Side-chain swaps in a minibinder against a flavin reductase family protein

The target is a flavin reductase family protein from Micromonosporaceae.

Target sequence: MDGQPVSGESLRELFRQQACSVSVVTVLADPPVGFTATSLTSVSLSPPVVSFCSDLAGSCWSQLAQTDQVGVNLLREEQVDVARAFAARGIDRFSAARWHRGLSGVPLIDGALGWLECRVIERVIAGGQAIVLARPTRARVDGAGRPLLYHQGRYVALRDLPRQRVPQPETVDADA

Starting minibinder sequence: MKFKRKYKVSEQAFYKLYSQIIRVAEKSDSKVQQEGEEEFYLVSKKGPLMGIYRDKNGEFYLEV

Predicted starting complex, target first:
Amino acid sequence: MDGQPVSGESLRELFRQQACSVSVVTVLADPPVGFTATSLTSVSLSPPVVSFCSDLAGSCWSQLAQTDQVGVNLLREEQVDVARAFAARGIDRFSAARWHRGLSGVPLIDGALGWLECRVIERVIAGGQAIVLARPTRARVDGAGRPLLYHQGRYVALRDLPRQRVPQPETVDADA
Amino acid sequence: MKFKRKYKVSEQAFYKLYSQIIRVAEKSDSKVQQEGEEEFYLVSKKGPLMGIYRDKNGEFYLEV
């Protein structure tokens, strides 16, 4: 079949099938602000660039629009409550997690699988949405633990597949 | 179409950027303009905002 012209409904249906890692984007501010994102993307390794999407109507945008220093905190499967808190409105989000300020001053979520301190380099604004590009300048990866995932509107965890006697698939993007 | 910055990206990043562009266009009055099989632009009423494409040498790029 040739497929169909793209529509908002067809896009929503397709991306509902996509599994995403869950991050909390934190912004240098006093008091601190942050939000849960499922859009984290590694854009380039050389130079290092990541991206995430942000809603201009969200509570963090006024700070994110003005402040170049952000943190990106990749959550563990045990941190579902943190992910929910940073997606909720009208609560003290930072009371839901232990956190500390990194060298840049950005909040970093304790217990995360890893985090980046980043400098925002582009804000691509399209109506009420933005694609934010940022350059990581500092990073920590714990190396232990499993990521929190989001799939079909639900927070989920990895499950190992049974071991099989087949060749490992090549990791195409790792060779890029 | 003039952009300020150009980044070489991996093939995996290209497809993830495509899904970001589609998601943003769905939630805004901007649209995705396709200029070739692997050449997409996020376009507002004021003009193009972002482009991703594969060049003639097979390399993938992002321009903003």
């Amino acid at each position: 079949m040739d497929g169909q012209p793209v529509s908002g409904e067809s896009l929503r249906e397709l991306f509902r099938q996509q599994a995403c890692s869950v991050s909390v984007v934190t912004v240098l501010a006093d008091p601190p602000v942050g939000f849960t994102a499922t859009s984290l993307t590694s854009v380039s390794l050389s130079p290092p660039v990541v991206s995430f999407c942000s809603d201009l109507a969200g509570s963090c945008w006024s700070q994110l629009a003005q402040t170049d220093q952000v943190g990106v905190n990749l959550l563990r499967e045990e941190q579902v409550d943190v992910a929910r808190a940073f997606a909720a409105r009208g609560i003290d989000r930072f009371s839901a997690a232990r956190w500390h300020r990194g060298l840049s001053g950005v909040p970093l979520i304790d217990g995360a699988l890893g985090w980046l301190e980043c400098r925002v380099i582009e804000r691509v604004i399209a109506g009420g949405q933005a694609i934010v590009l940022a350059r990581p300048t500092r990073a920590r990866v714990d190396g232990a633990g499993r990521p929190l995932l989001y799939h079909q509107g639900r927070y989920v965890a990895l499950r190992d597949l049974p071991r099989q006697r087949v060749p490992q698939p090549e990791t195409v993007d790792a060779d890029a | 179409m003039k952009f300020k910055r150009k980044y070489k990206v991996s093939e995996q990043a290209f497809y993830k950027l495509y899904s970001q562009i589609i998601r943003v266009a769905e939630k805004s009055d901007s649209k995705v303009q396709q200029e070739g099989e692997e050449e997409f632009y996020l376009v507002s009423k004021k003009g193009p905002l972002m482009g991703i494409y594969r060049d003639k040498n097979g390399e993938f790029y992002l321009e903003v």

Nothing here is measured in a laboratory: both the structures and the effects of the swaps are computed predictions.

The first round makes Q12S/A13S in the binder's helix, where Q12 has no stable partner and A13 rests against target V43. The pair is predicted to be neutral, and the starting design remains the baseline. S13 hydrogen-bonds to the backbone of target S42, perhaps an even exchange for the small nonpolar contact.

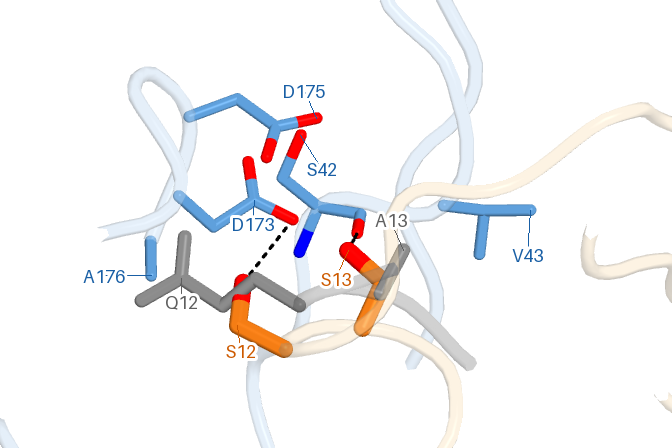
Q12S/A13S near target S42 and V43, with old side chains in gray, new ones in orange and target residues in blue. These views use one predicted model apiece and draw its polar contacts as dashes; the text follows the consensus of the predictions, so the two can differ.

Round two makes S19Q/R23H further along the helix. S19 lies against target F15, while R23 only grazes target T38 and S39. Predicted binding is improved, and both swaps enter the baseline. Q19 keeps the contact with target F15 and hydrogen-bonds to target Q18, while H23 meets target C53 and bonds to target Q129. Either residue's new contacts could account for the gain.

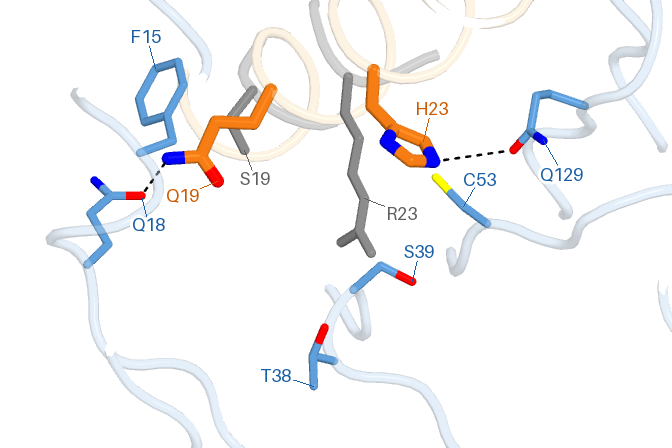
S19Q/R23H with target F15, Q18, C53 and Q129.

In round three, K16R replaces a helix lysine that leans on target T41. Predicted affinity increases, and the arginine is kept. It touches the same threonine, so the contacts do not explain the gain, although its broad, flat guanidinium group may cover this surface better.

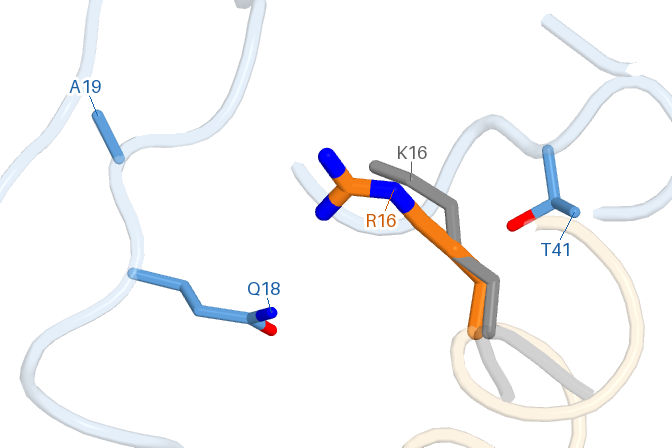
K16R beside target Q18, A19 and T41.

Round four, F14A/Y15E, replaces two aromatic helix residues, neither in steady contact with the target. The design ranks worse and is set aside. The new residues find no partner either, so the cost may be indirect, through the binder's own packing or the added negative charge.

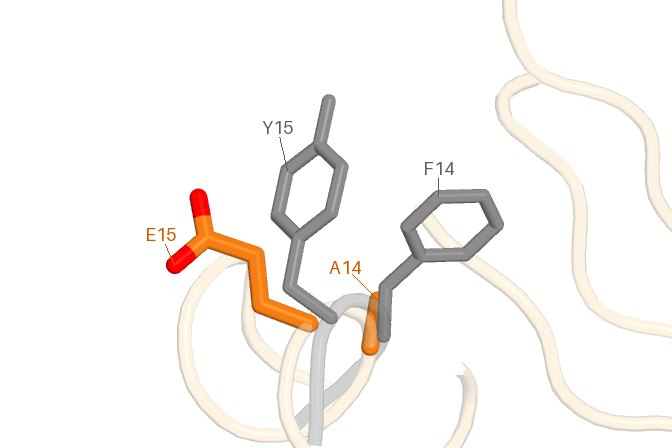
F14A/Y15E, with no target residue near enough to show.

Round five makes Q12K/S28V. Q12 has no lasting target contact, while S28, in the loop after the helix, hydrogen-bonds to the backbone of target A126. Predicted binding is greatly reduced, and the baseline stands. K12 remains unpartnered, V28 presses against target A126, G127, G128 and Q129, and binder H23 loses its bond to target Q129. The branched valine may crowd this turn of the target, though its effect is not isolated.

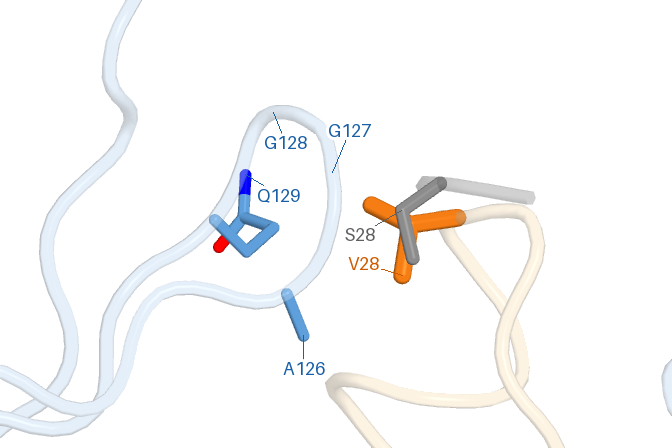
S28V against target A126, G127, G128 and Q129.

Round six introduces V24Q/E26D in the helix. V24 sits among target A126, Q129 and I131, and E26 forms a salt bridge with target R12. The pair is predicted to be strongly deleterious and is dropped. D26 keeps the bridge and Q24 bonds to the backbone of target Q129, but binder Q20 loses its bond to target S51, and binder H23 lets go of target C53 and Q129. A longer, polar residue at position 24 may displace its neighbours.

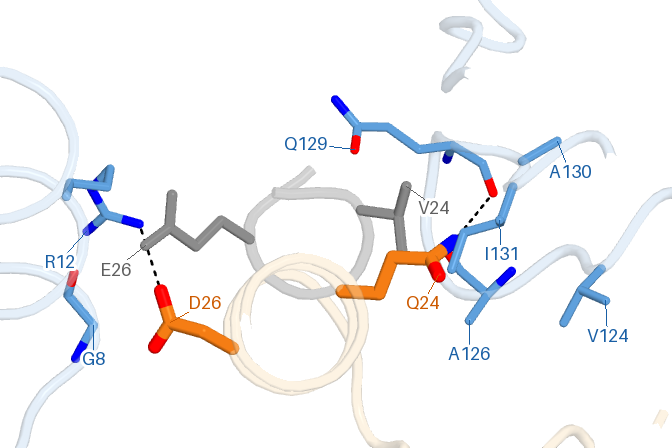
V24Q/E26D with target G8, R12, A126, Q129 and I131.

In round seven, R16E/I21Q changes the arginine on target T41 and a helix isoleucine that just brushes target I131. Predicted affinity decreases, so neither swap is kept. E16 adds a hydrogen bond to target T41, and Q21 stays marginal. The charge reversal or the loss of a hydrophobic side chain may outweigh the new bond.

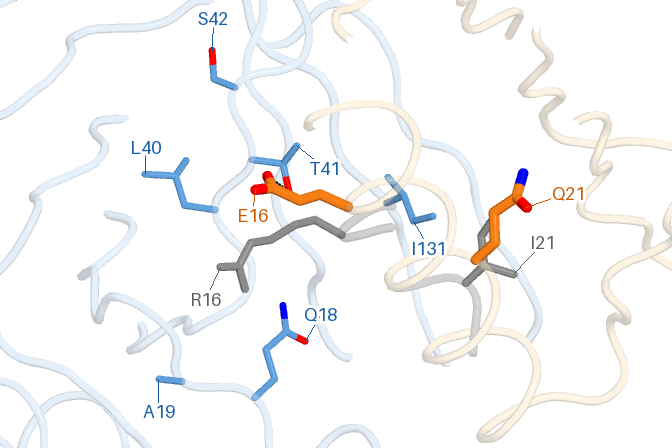
R16E/I21Q near target T41 and I131.

Round eight makes R5H/Q12N. R5, on the first strand, forms a salt bridge with target E122 and bonds to the backbone of target I121, while Q12 has no regular partner. Predicted binding is essentially unchanged, and the baseline stays. H5 hardly reaches target E122 and N12 engages nothing, suggesting that the arginine's polar contacts add little in this design.

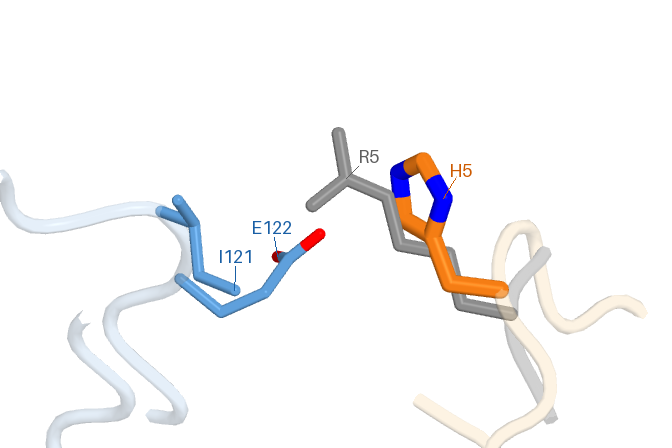
R5H beside target I121 and E122.

Round nine tests Q19Y/V24T. Q19 touches target F15 and bonds to target Q18, and V24 fits against target A126, Q129 and I131. The variant ranks worse and is discarded. Y19 retains only the phenylalanine contact, and T24 scarcely meets the valine's three partners. Binder H23 again loses its contacts, and binder S28 its backbone bond. Together with round six, this hints that a nonpolar valine seats this end of the helix, although neither round changes it alone.

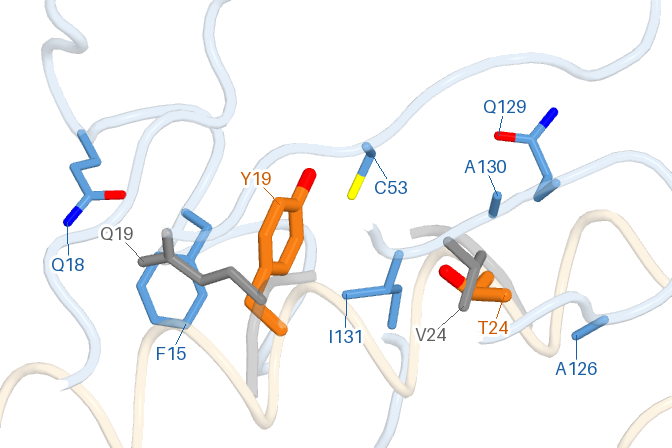
Q19Y/V24T with target F15, Q18, A126, Q129 and I131.

Round ten combines V9T/K27R/S30A. V9, in the loop before the helix, touches target V43, helix residue K27 lies on target Q129, and loop residue S30 skims target A126 and G127. The set is predicted to be beneficial and becomes the baseline. T9 still touches target V43 and now bonds to its backbone, while the contacts at positions 27 and 30 change little. Binder Y15 and Q19 gain contacts with target F15, whereas binder L17 leaves target V43 and binder S28 loses its backbone bond. Threonine offers a hydroxyl on a valine-like frame, a plausible but unisolated source of the gain.

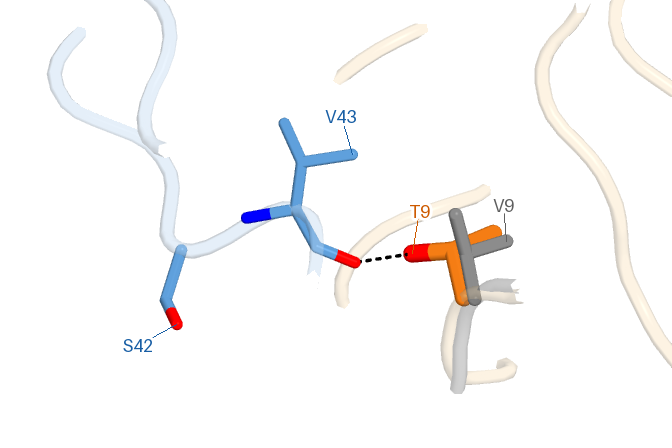
V9T next to target S42 and V43.

In round eleven, Y7I/Q12D replaces a first-strand tyrosine lying on target P47 and V49, along with the unpartnered Q12. The design ranks better, and both swaps are carried forward. I7 touches only target V49, and D12 has no stable contact. Binder R5, Y15 and L17 gain packing with target I121, L11 and V43, respectively, so the smaller residue at position 7 may let the binder settle closer.

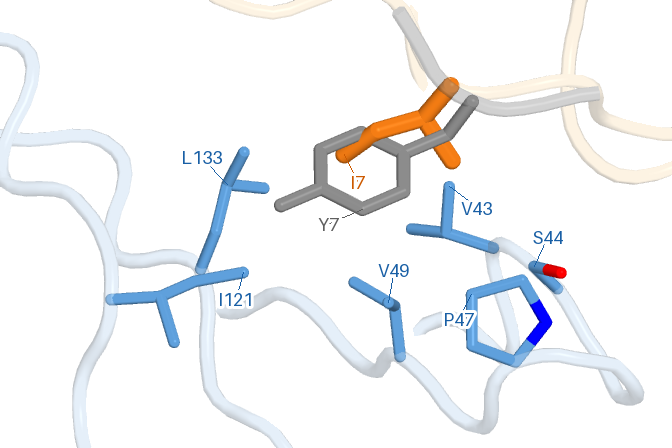
Y7I among target V43, P47, V49 and I121.

Round twelve makes K8A/R16K/L49F. K8, on the first strand, grazes target V43 and S44, R16 rests on target T41, and L49, on the fourth strand, meets target A126. Predicted affinity decreases sharply, and the baseline is retained. The binder can no longer be placed reliably, leaving no contacts to interpret. Undoing the swap from round three probably contributes, and the bulkier phenylalanine may also.

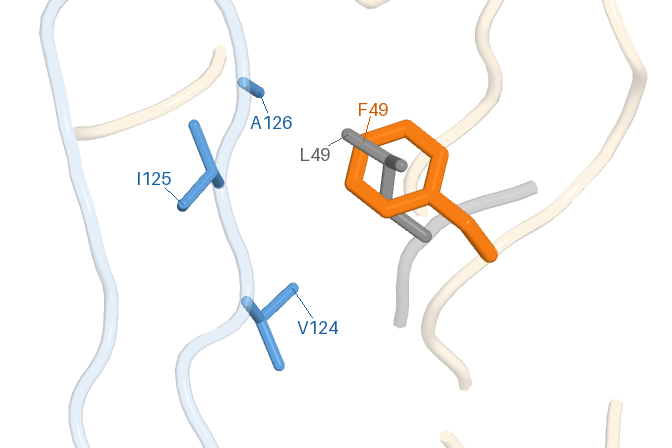
L49F near target V124, I125 and A126.

Round thirteen, I7Y/R27F, alters the residues lying against target V49 and Q129, respectively. Predicted binding is reduced, and the swaps are dropped. Y7 regains target P47, and F27 still touches target Q129. The contacts give no clear cause, but tyrosine may be too bulky, or phenylalanine poorly matched to a polar partner.

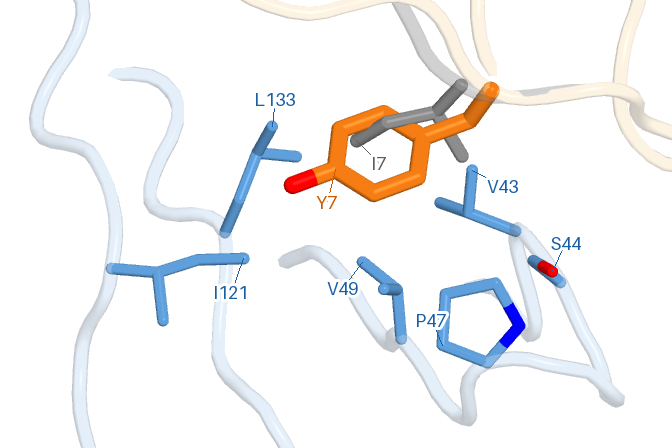
I7Y with target P47 and V49.

Round fourteen makes R5N/L42F. R5 engages target I121 and E122, while L42, on the third strand, lightly touches target V124 and A126. The pair is predicted to be deleterious and is not kept. F42 packs against both of the leucine's neighbours, but N5 holds nothing. Binder Y15 also leaves target L11 and F15, and binder Y18 loses a bond to the backbone of target G8. Since histidine was tolerated at position 5 earlier, a shift caused by the larger F42 is a reasonable suspect.

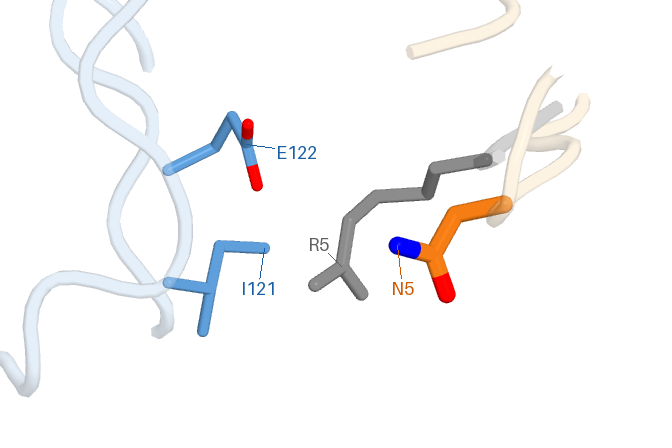
R5N beside target I121 and E122.

In round fifteen, A13Q/Y18S changes two helix residues. A13 touches target V43, and Y18 lies on target G8 and L11 while bonding to the glycine's backbone. The design ranks far worse, leaving the baseline in place. Q13 moves to target S42, S18 only grazes target F15, and binder Y15 and H23 lose contacts. Serine probably cannot fill the ring's space, and glutamine may be too large for the alanine's.

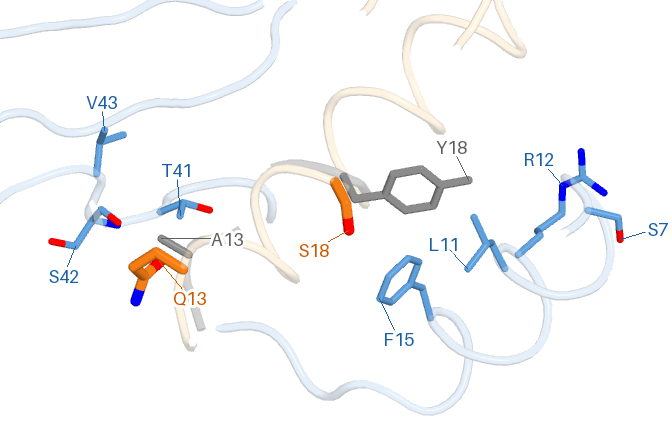
A13Q/Y18S with target L11, F15, S42 and V43.

Round sixteen restores three starting residues through I7Y/R16K/Q19S. I7 touches target V49, R16 touches target T41, and Q19 both lies on target F15 and bonds to its backbone. Predicted affinity decreases, and the baseline holds. Y7 and K16 make their former contacts, but S19 hardly reaches target F15. The shorter reach at position 19 and the loss of the arginine may both count.

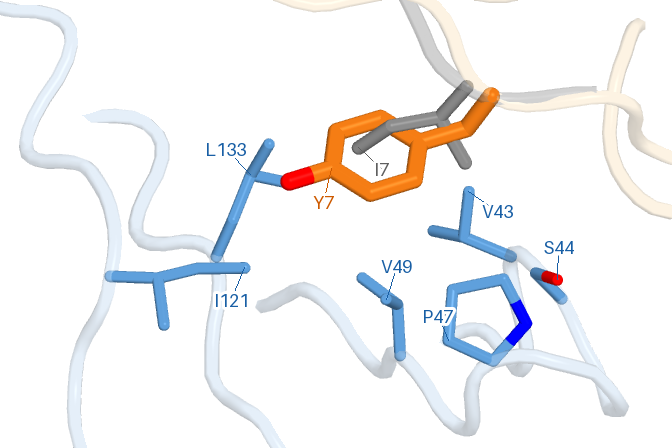
I7Y near target P47, V49 and I121.

Round seventeen makes T9L alone, replacing the threonine that touches target V43 and bonds to its backbone. Predicted binding is greatly reduced, and threonine stays. L9 keeps the packing but loses the bond, while binder Y15 parts from target L11 and F15 and binder Y18 loses its bond to target G8. This site appears to need a compact side chain, with leucine's bulk perhaps shifting the helix.

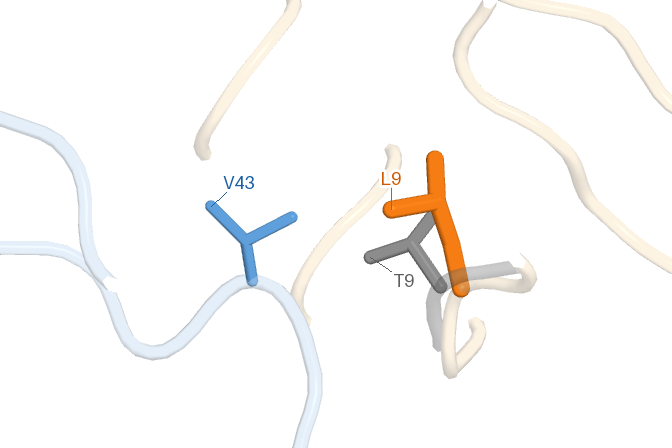
T9L against target V43.

The best design is the baseline from round eleven, which carries Y7I/V9T/Q12D/K16R/S19Q/R23H/K27R/S30A. It ranks far better than the start, and its interface is predicted with confidence.

Final sequence: MKFKRKIKTSEDAFYRLYQQIIHVAERSDAKVQQEGEEEFYLVSKKGPLMGIYRDKNGEFYLEV

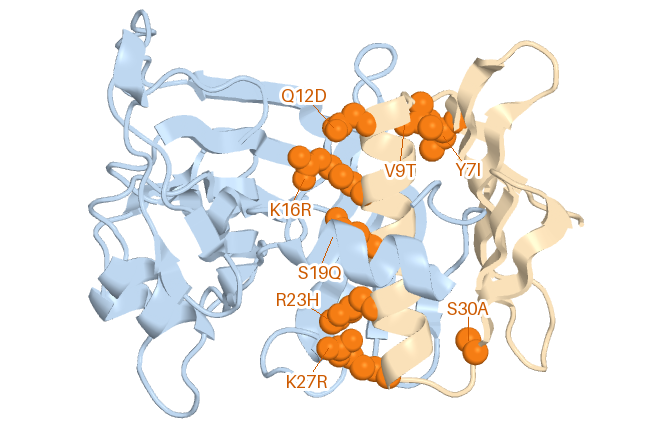
The final complex, with the target in pale blue, the binder in pale orange and side chains that differ from the start as orange spheres.

The predictions favor a binder whose helix mixes close packing with hydrogen bonds. Tyrosines at 15 and 18 cover the target helix around L11, glutamine at 19 reaches target F15, and histidine at 23 and valine at 24 meet target C53, Q129 and I131 between them. Binder Q20, never varied, bonds to target S39, T41 and S51, and binder E26 pairs with target R12. On the strands, isoleucine at 7 rests on target V49, and the unvaried M50, L62 and V64 cover target I131 and L133. Most of these preferences rest on combined swaps or contacts alone; the firmest are arginine over lysine at 16 and threonine over leucine at 9. The predictions discourage added bulk at 9 and, less certainly, at 7, 13, 28, 42 and 49, as well as polar residues at 24 and loss of the helix's aromatic rings. A new local contact tends not to pay when contacts elsewhere along the helix are lost with it.